Q: The target is zebrafish 8-oxo-dGDP phosphatase NUDT18: MDSQSSILEENLEKILRGEGLEFDSVAEQVDPVTLRKNVCYIVGAVIFNSKEEVLMVQEAKRECYGRWYLPAGRMEECESILEALQREVREEAGIDCQPITLLLVQEQGPRWVRFIFLAEETGGSLKTTAEADDESLQAHWWDRKSPLPLRAHDILSLIDAGLKYRRNPWFPVTQPVDFPCHVVCQRLFLTFISSRADADDRLWLLMSNNNTSHHPRLPIVVSFRTYISKAVSKLIEDCMPSSYISVHIRGILGVQHNGRIPGKTDGICFNTLVLLENTEEGAEIGSPPSLETDCYRWQEVTNQGLKAKIIERIKDGSVLPFQSL

The starting minibinder is: SEKVRIEITVEGSPEEIREFLKRVEEIAKRLGLWVIVFREGNRVEIVIRGDPEEVKKLAEEILRIARELGLKVEVEIEEGS

Predicted structure:
């Protein structure tokens, strides 16, 4: 076993655990994104008390005055995603919180990304009407049954996701990790599974050949204006000549962000699990799609333990959901 | 020559979606057009790229098939590269 195989396997394990890797280089001359100029990140919190009541805040804005919503708001300069969450909950609800996990990432491209967290109360006290300000009028625990005038009903599915996860987690705890990134992009676990009736599945992973270090790297796709999750279509279009390809965005294995240097580290790298599906019927599935380029290669994952972990994540869907709106 | 890109969103029952995609695959292969399908439950997004005349012909066939199967359809057209 050579040192390159060992390094690759270690890096794949880190990503599967939700840990970060140093951000890989992207195509030359991609300009950094800037928070509040060409990207907008929103954080939102689902917090339950011991009665499974959910933390709600009453809006102070004229357009939705007196209506109720989850604690949520825009990230500010020089914040981590987690710092933004804790700040918004404190400002709007008076509550200190500890994030438990991301529940869902929603997106309409780089200009609108929303991070929904399950979190727990760790201190503070509910904001009262005597403390009303421009951020919110007050905060309450909602039993999820009593009539409450909501600002919008989109939060009901978010609350349900929080309940579901709290009772029966279906993916490992996944939180943003502190690694700088200058663009909005995905690092792709782009997979193909070759199945045979009387043999173990074979797992193929798309690897980049284009680096000066000759170290194996996962492909990166940068998002400019299109939905982030679907930017993989450009890579497939550029290098796979097949006339029909089925793509399953399984979800997110990890999120990398730093935010410390405005205009330089305002980007996010999503480590994304993607399955290319063979549409042929039958027990046998052939080789992965042919590649019309030297920039990438299919690498078979031959370490049995690692292969089993990746296939389980794919087949069980045990990943953080990535939702394009 | 210049390429166009069309995105078609289709929603229906699992069986209707399966039949729809089978027919789309057959047509895409016959025309030699590049097609990517993103599947998410009962919702499918189809991305087609190629020469304008051929892409529009495929999109018309896809819309006809979707209508025959009673599927909900939305179309978005993006010109150029």
């Amino acid at each position: 076993m050579d040192s390159q195989s060992s390094i690759l396997e270690e890096n794949l394990e880190k990503i599967l655990r939700g840990e970060g890797l140093e951000f890989d280089s992207v195509a030359e001359q991609v300009d950094p994104v800037t928070l509040r100029k060409n990207v907008c990140y929103i954080v939102g919190a689902v917090i339950f008390n011991s009665k499974e009541e959910v933390l709600m805040v009453q809006e102070a804005k004229r357009e939705c005055y007196g209506r109720w919503y989850l604690p949520a708001g825009r990230m500010e300069e020089c914040e981590s995603i987690l710092e933004a969450l804790q700040r918004e909950v404190r400002e709007e609800a008076g509550i200190d919180c500890q994030p438990i996990t991301l529940l869902l990432v929603q997106e309409q491209g780089p200009r609108w990304v929303r991070f929904i967290f399950l979190a727990e109360e760790t201190g503070g006290s509910l904001k009262t009407t005597a403390e009303a300000d421009d951020e919110s009028l007050q905060a309450h625990w909602w039993d999820r049954k009593s009539p409450l005038p909501l600002r919008a009903h989109d939060i009901l599915s978010l609350i349900d996701a929080g309940l579901k996860y709290r009772r029966n987690p279906w993916f490992p705890v996944t939180q943003p990790v502190d690694f700088p990134c200058h663009v909005v992009c995905q690092r792709l676990f782009l997979t193909f599974i070759s199945s045979r009736a009387d043999a173990d599945d074979r797992l193929w992973l798309l690897m980049s050949n284009n680096n000066t270090s000759h170290h194996p790297r996962l492909p990166i796709v940068v998002s400019f204006r299109t939905y982030i999750s679907k930017a993989v279509s450009k890579l497939i279009e550029d290098c796979m000549p097949s006339s029909y390809i089925s793509v399953h965005i399984r979800g997110i294995l990890g999120v990398q962000h730093n935010g410390r240097i405005p205009g330089k580290t305002d980007g996010i790298c999503f480590n994304t699990l993607v399955l290319l599906e063979n549409t042929e019927e039958g027990a046998e599935i052939g080789s992965p799609p042919s590649l019309e380029t030297d920039c990438y290669r299919w690498q078979e994952v031959t370490n049995q333990g690692l292969k089993a972990k990746i296939i389980e994540r794919i087949k069980d869907g045990s990943v953080l959901p990535f939702q394009s709106l | 020559s210049e390429k166009v890109r069309i995105e078609i969103t289709v929603e229906g029952s699992p069986e209707e979606i399966r039949e729809f995609l089978k027919r789309v695959e057959e047509i895409a292969k016959r025309l030699g057009l590049w097609v990517i399908v993103f599947r998410e439950g009962n919702r499918v997004e189809i991305v087609i790229r190629g020469d304008p005349e051929e892409v529009k012909k495929l999109a018309e066939e896809i819309l006809r098939i979707a209508r025959e199967l009673g599927l909900k359809v939305e179309v978005e057209i993006e010109e150029g590269s």

A: All structures and outcomes here are computed predictions, not assay measurements.

Q: What do the binder mutations E45Y and V47I do?

A: Predicted affinity is far higher, and this candidate becomes the parent. On strand 3, E45 formed a salt bridge with target K230; tyrosine gives that up but lies against both K230 and Y227. I47 only grazes target S233 and E237. The aromatic packing plausibly helps, though neither mutation is tested alone.

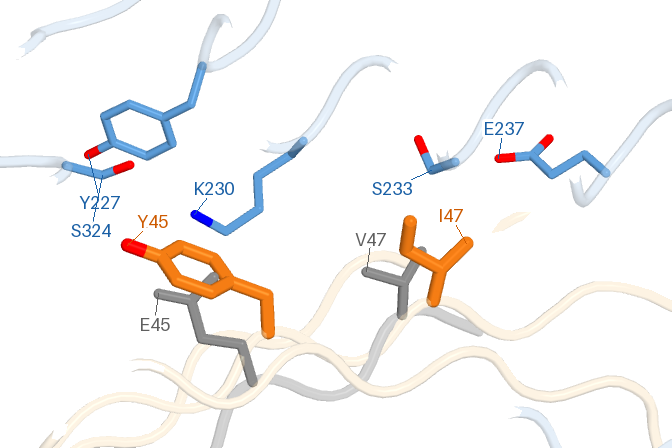
E45Y and V47I, with old side chains gray, new ones orange, and target residues including Y227 and K230 blue. Throughout, dashed lines are the polar contacts of just the one model drawn; only those that persist from model to model count as bonds in the text.

Q: What about G32Y, W34K, V35D and Y45D?

A: This is a far poorer predicted binder, so the parent stays. No reliable bound structure emerges. In the parent, W34 covers target I236, E237 and P241, V35 meets Y244, and Y45 meets Y227 and K230. Replacing all three with charged residues probably spoils that packing.

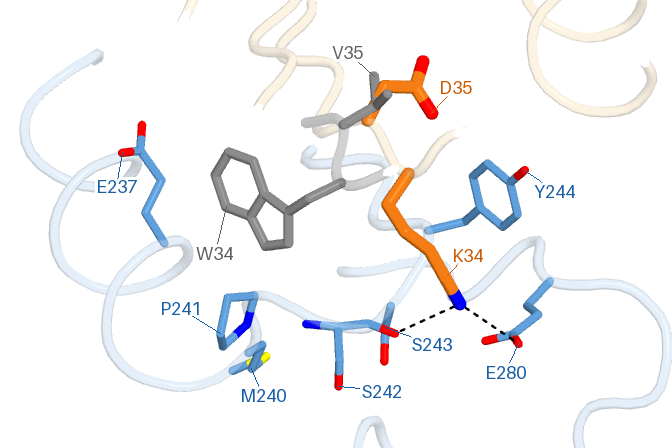
W34K and V35D beside target E237, P241 and Y244.

Q: And R5H, E25I, A28I and E40D?

A: The candidate is predicted to bind more weakly and is dropped. H5 trades a salt bridge with target E237 for a hydrogen bond. Both isoleucines still rest on target Y244, but position 25 loses its hydrogen bond to T279. D40, perhaps too short, loses glutamate's links to target K230 and S324.

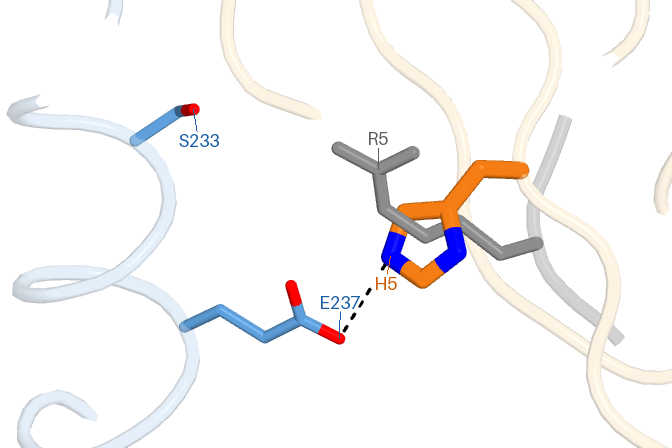
R5H with target S233 and E237.

Q: How do E7T, I36V, F38I and I47E fare?

A: They make a better predicted binder, the new parent. T7 gains a hydrogen bond to target K230, while E47 forms a salt bridge with that lysine and a hydrogen bond to S233. On strand 2, the smaller V36 and I38 preserve most packing, and R39 gains a backbone hydrogen bond to target I249. Better polar pairing or a closer strand fit could be responsible.

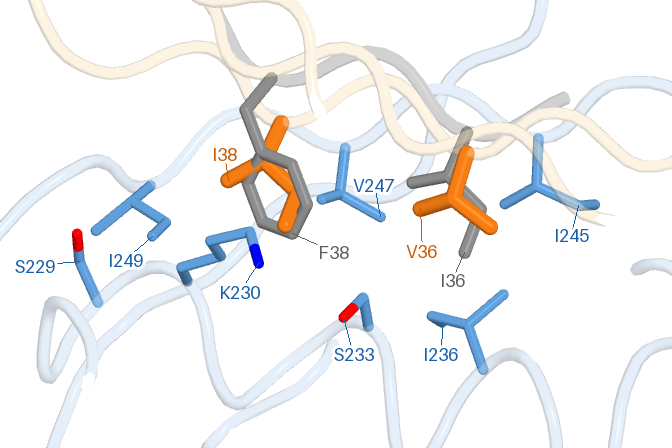
F38I and I36V with target K230, S233, I236, V247 and I249.

Q: What happens with G41N, N42G and Y45E?

A: Predicted affinity is lower, and the parent stands. The two loop positions make little contact before or after. E45 still touches target K230 but loses tyrosine's packing against Y227 and hydrogen bond to S324, again suggesting that tyrosine suits this site.

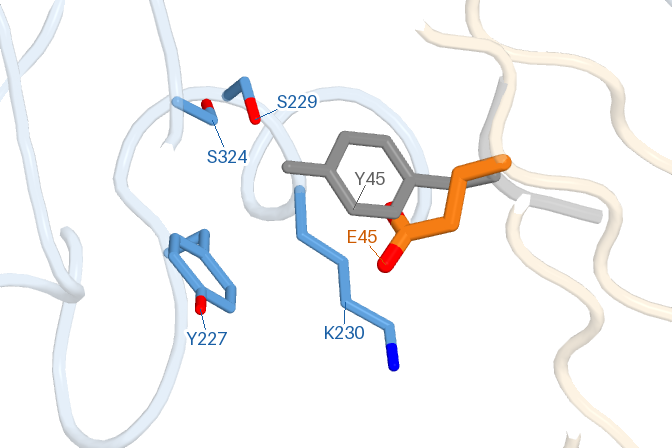
Y45E near target Y227, K230 and S324.

Q: What of E79V, G80K and S81E?

A: Predicted affinity is about the same, and none is kept. These tail positions have no lasting contact with the target in either form.

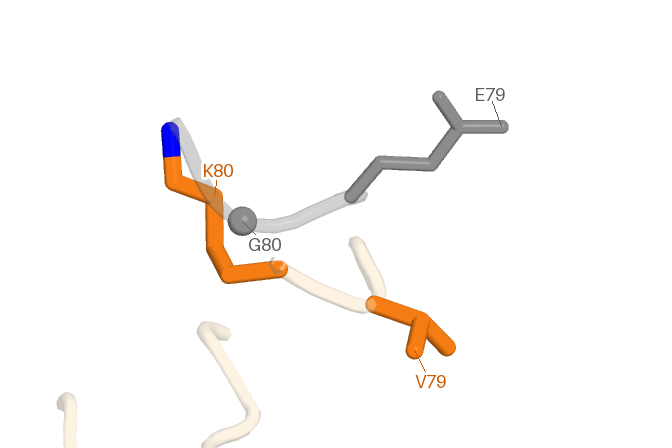
E79V and G80K, with no target residue near enough to draw.

Q: And V24W alone?

A: It is predicted to bind about as tightly, so valine stays. On helix 1, tryptophan rests against target Y244, which valine only brushed. Losses elsewhere, including binder T7's hydrogen bond to target K230, may offset that gain.

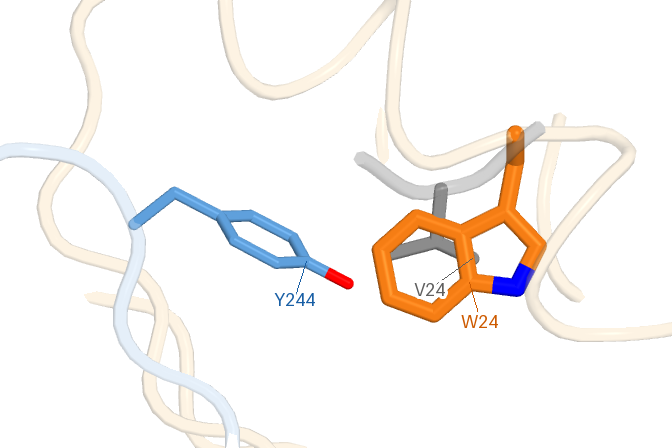
V24W beside target Y244.

Q: What do G32D and G80E bring?

A: Predicted affinity hardly moves, and the parent is retained. Loop residue 32 loses its faint contact with target S243, and position 80 stays clear of the target. Binder K29 gains salt bridges to target E280 and E281 without evident net benefit.

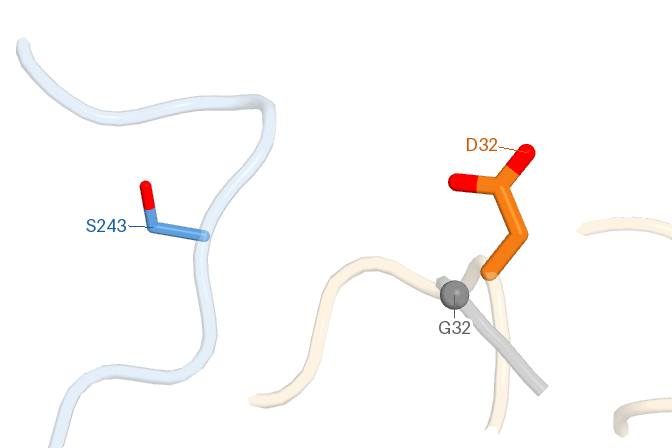
G32D with target S243.

Q: How about E79V, G80E and S81K?

A: This is a comparable predicted binder and is not adopted. Neither the old nor the new tail residues engage the target steadily.

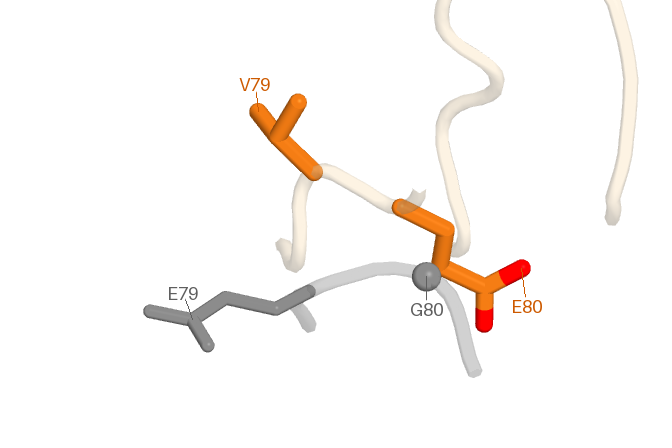
E79V and G80E, with the old binder overlaid on the new pose and no target residue in drawing range.

Q: And T9I, G32D and S81K?

A: The candidate is predicted to bind slightly more tightly, and all three carry forward. On strand 1, I9 just reaches target Y227, where threonine had no stable contact. D32 and K81 make no steady contacts and both appeared in neutral candidates, which hints at I9, but the contacts don't clearly explain the gain.

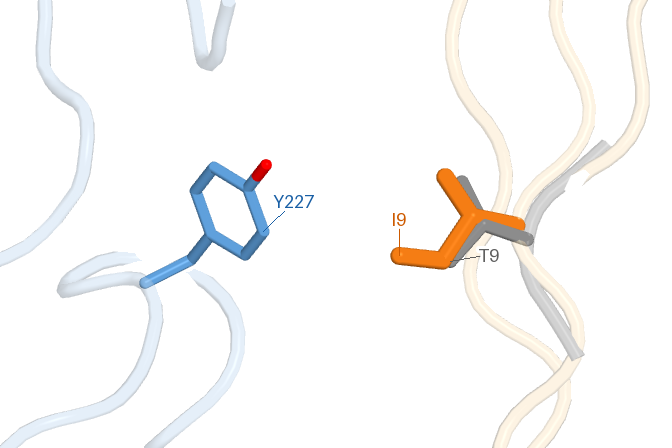
T9I beside target Y227.

Q: What follows from D32G, E79V and G80E?

A: Predicted affinity is essentially unchanged, so the parent stays. G32 brushes target S243 again, V79 remains free, and E80 comes near the like-charged target E237 at no apparent net cost.

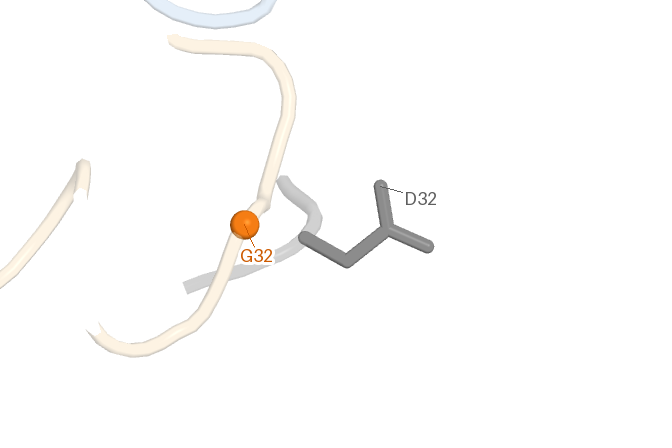
D32G, with no target residue close enough to show.

Q: What about V35W and V36F?

A: Predicted affinity is far lower, and both are discarded. W35 still meets target Y244 but lacks valine's backbone hydrogen bond to I245. F36 spreads from target I236 onto S233, I245 and V247, yet binder A28 and V37 lose their packing against Y244. The added bulk probably disturbs the pairing of binder and target strands, despite touching more surface locally.

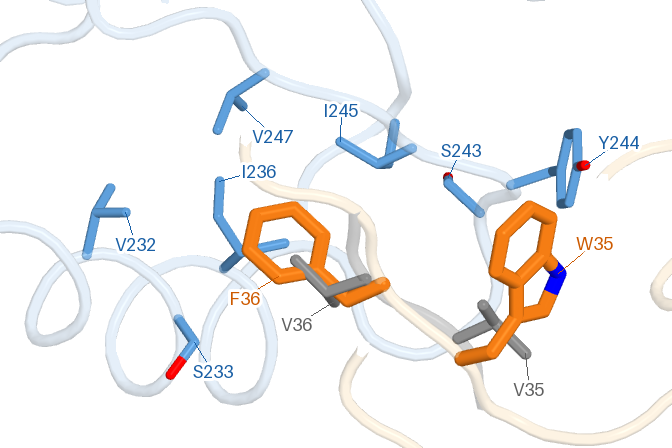
V36F and V35W with target I236, Y244, I245 and V247.

Q: How do R30E, E79V and G80E turn out?

A: The candidate is predicted to bind much like the parent, which is kept. Position 30 on helix 1 and position 79 stay out of contact, while E80 again approaches target E237.

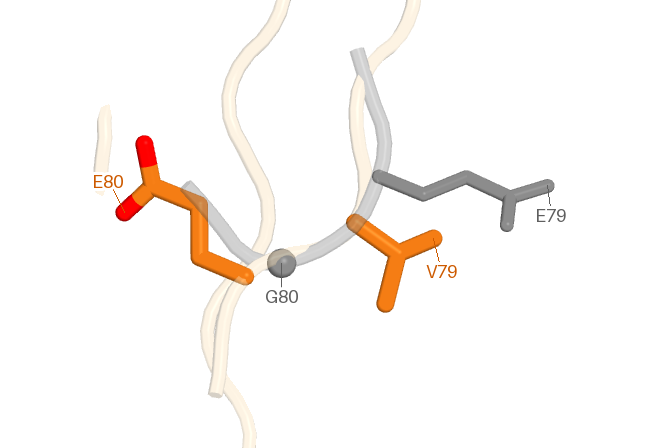
G80E and E79V, with no target residue within drawing distance.

Q: And I38L with R43E?

A: That gives a far poorer predicted binder, so neither is kept. L38 retains target K230, S233 and V247 but loses I249. R43 hydrogen-bonded to target Y227 and lay against S324 and L325; E43 does neither. Altered branching at 38, the shorter, oppositely charged side chain at 43, or both could be to blame.

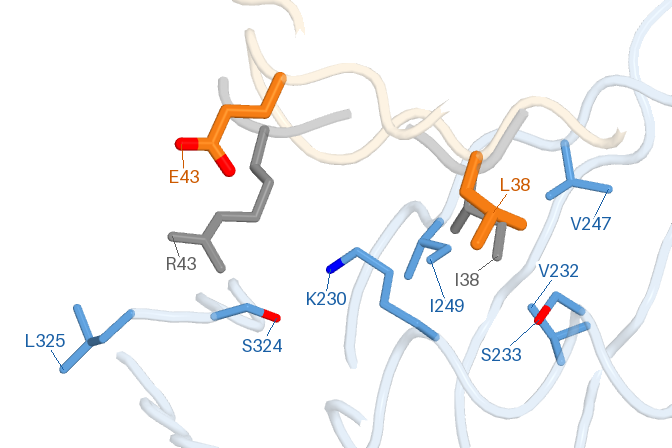
I38L and R43E with target V247, I249, S324 and L325.

Q: Which design is best overall?

A: The one carrying E7T, T9I, G32D, I36V, F38I, E45Y, V47E and S81K, a far better predicted binder than the start: SEKVRITIIVEGSPEEIREFLKRVEEIAKRLDLWVVVIREGNRVYIEIRGDPEEVKKLAEEILRIARELGLKVEVEIEEGK

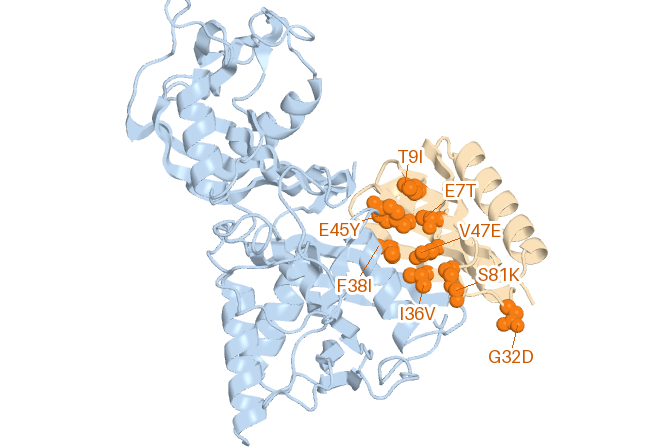
The final complex, with the target pale blue, the binder pale orange and side chains that differ from the start as orange spheres.

Q: What does this target want from a binder?

A: The predictions favor a strand whose backbone, at binder positions 35, 37 and 39, pairs with target I245, V247 and I249. Compact, beta-branched side chains, which generally suit strands, are favored here: valines at 35 to 37 and isoleucine at 38. Beside them, W34 covers target E237 and P241, while helix residues 25, 28 and 29 gather around target Y244.

Around that core, they favor tyrosine at 45 against target Y227 and K230, and glutamate at 47 for K230 and S233. Arginines at 5 and 49 pair with target E237, and the long polar side chains of E40 and R43 reach the target's end around S324.

They disfavor the combinations that put charges at 34 and 35, bulky aromatics at 35 and 36, or acids at 43 or 45, though those mutations never come alone. Changing the binder's tail appears to offer little.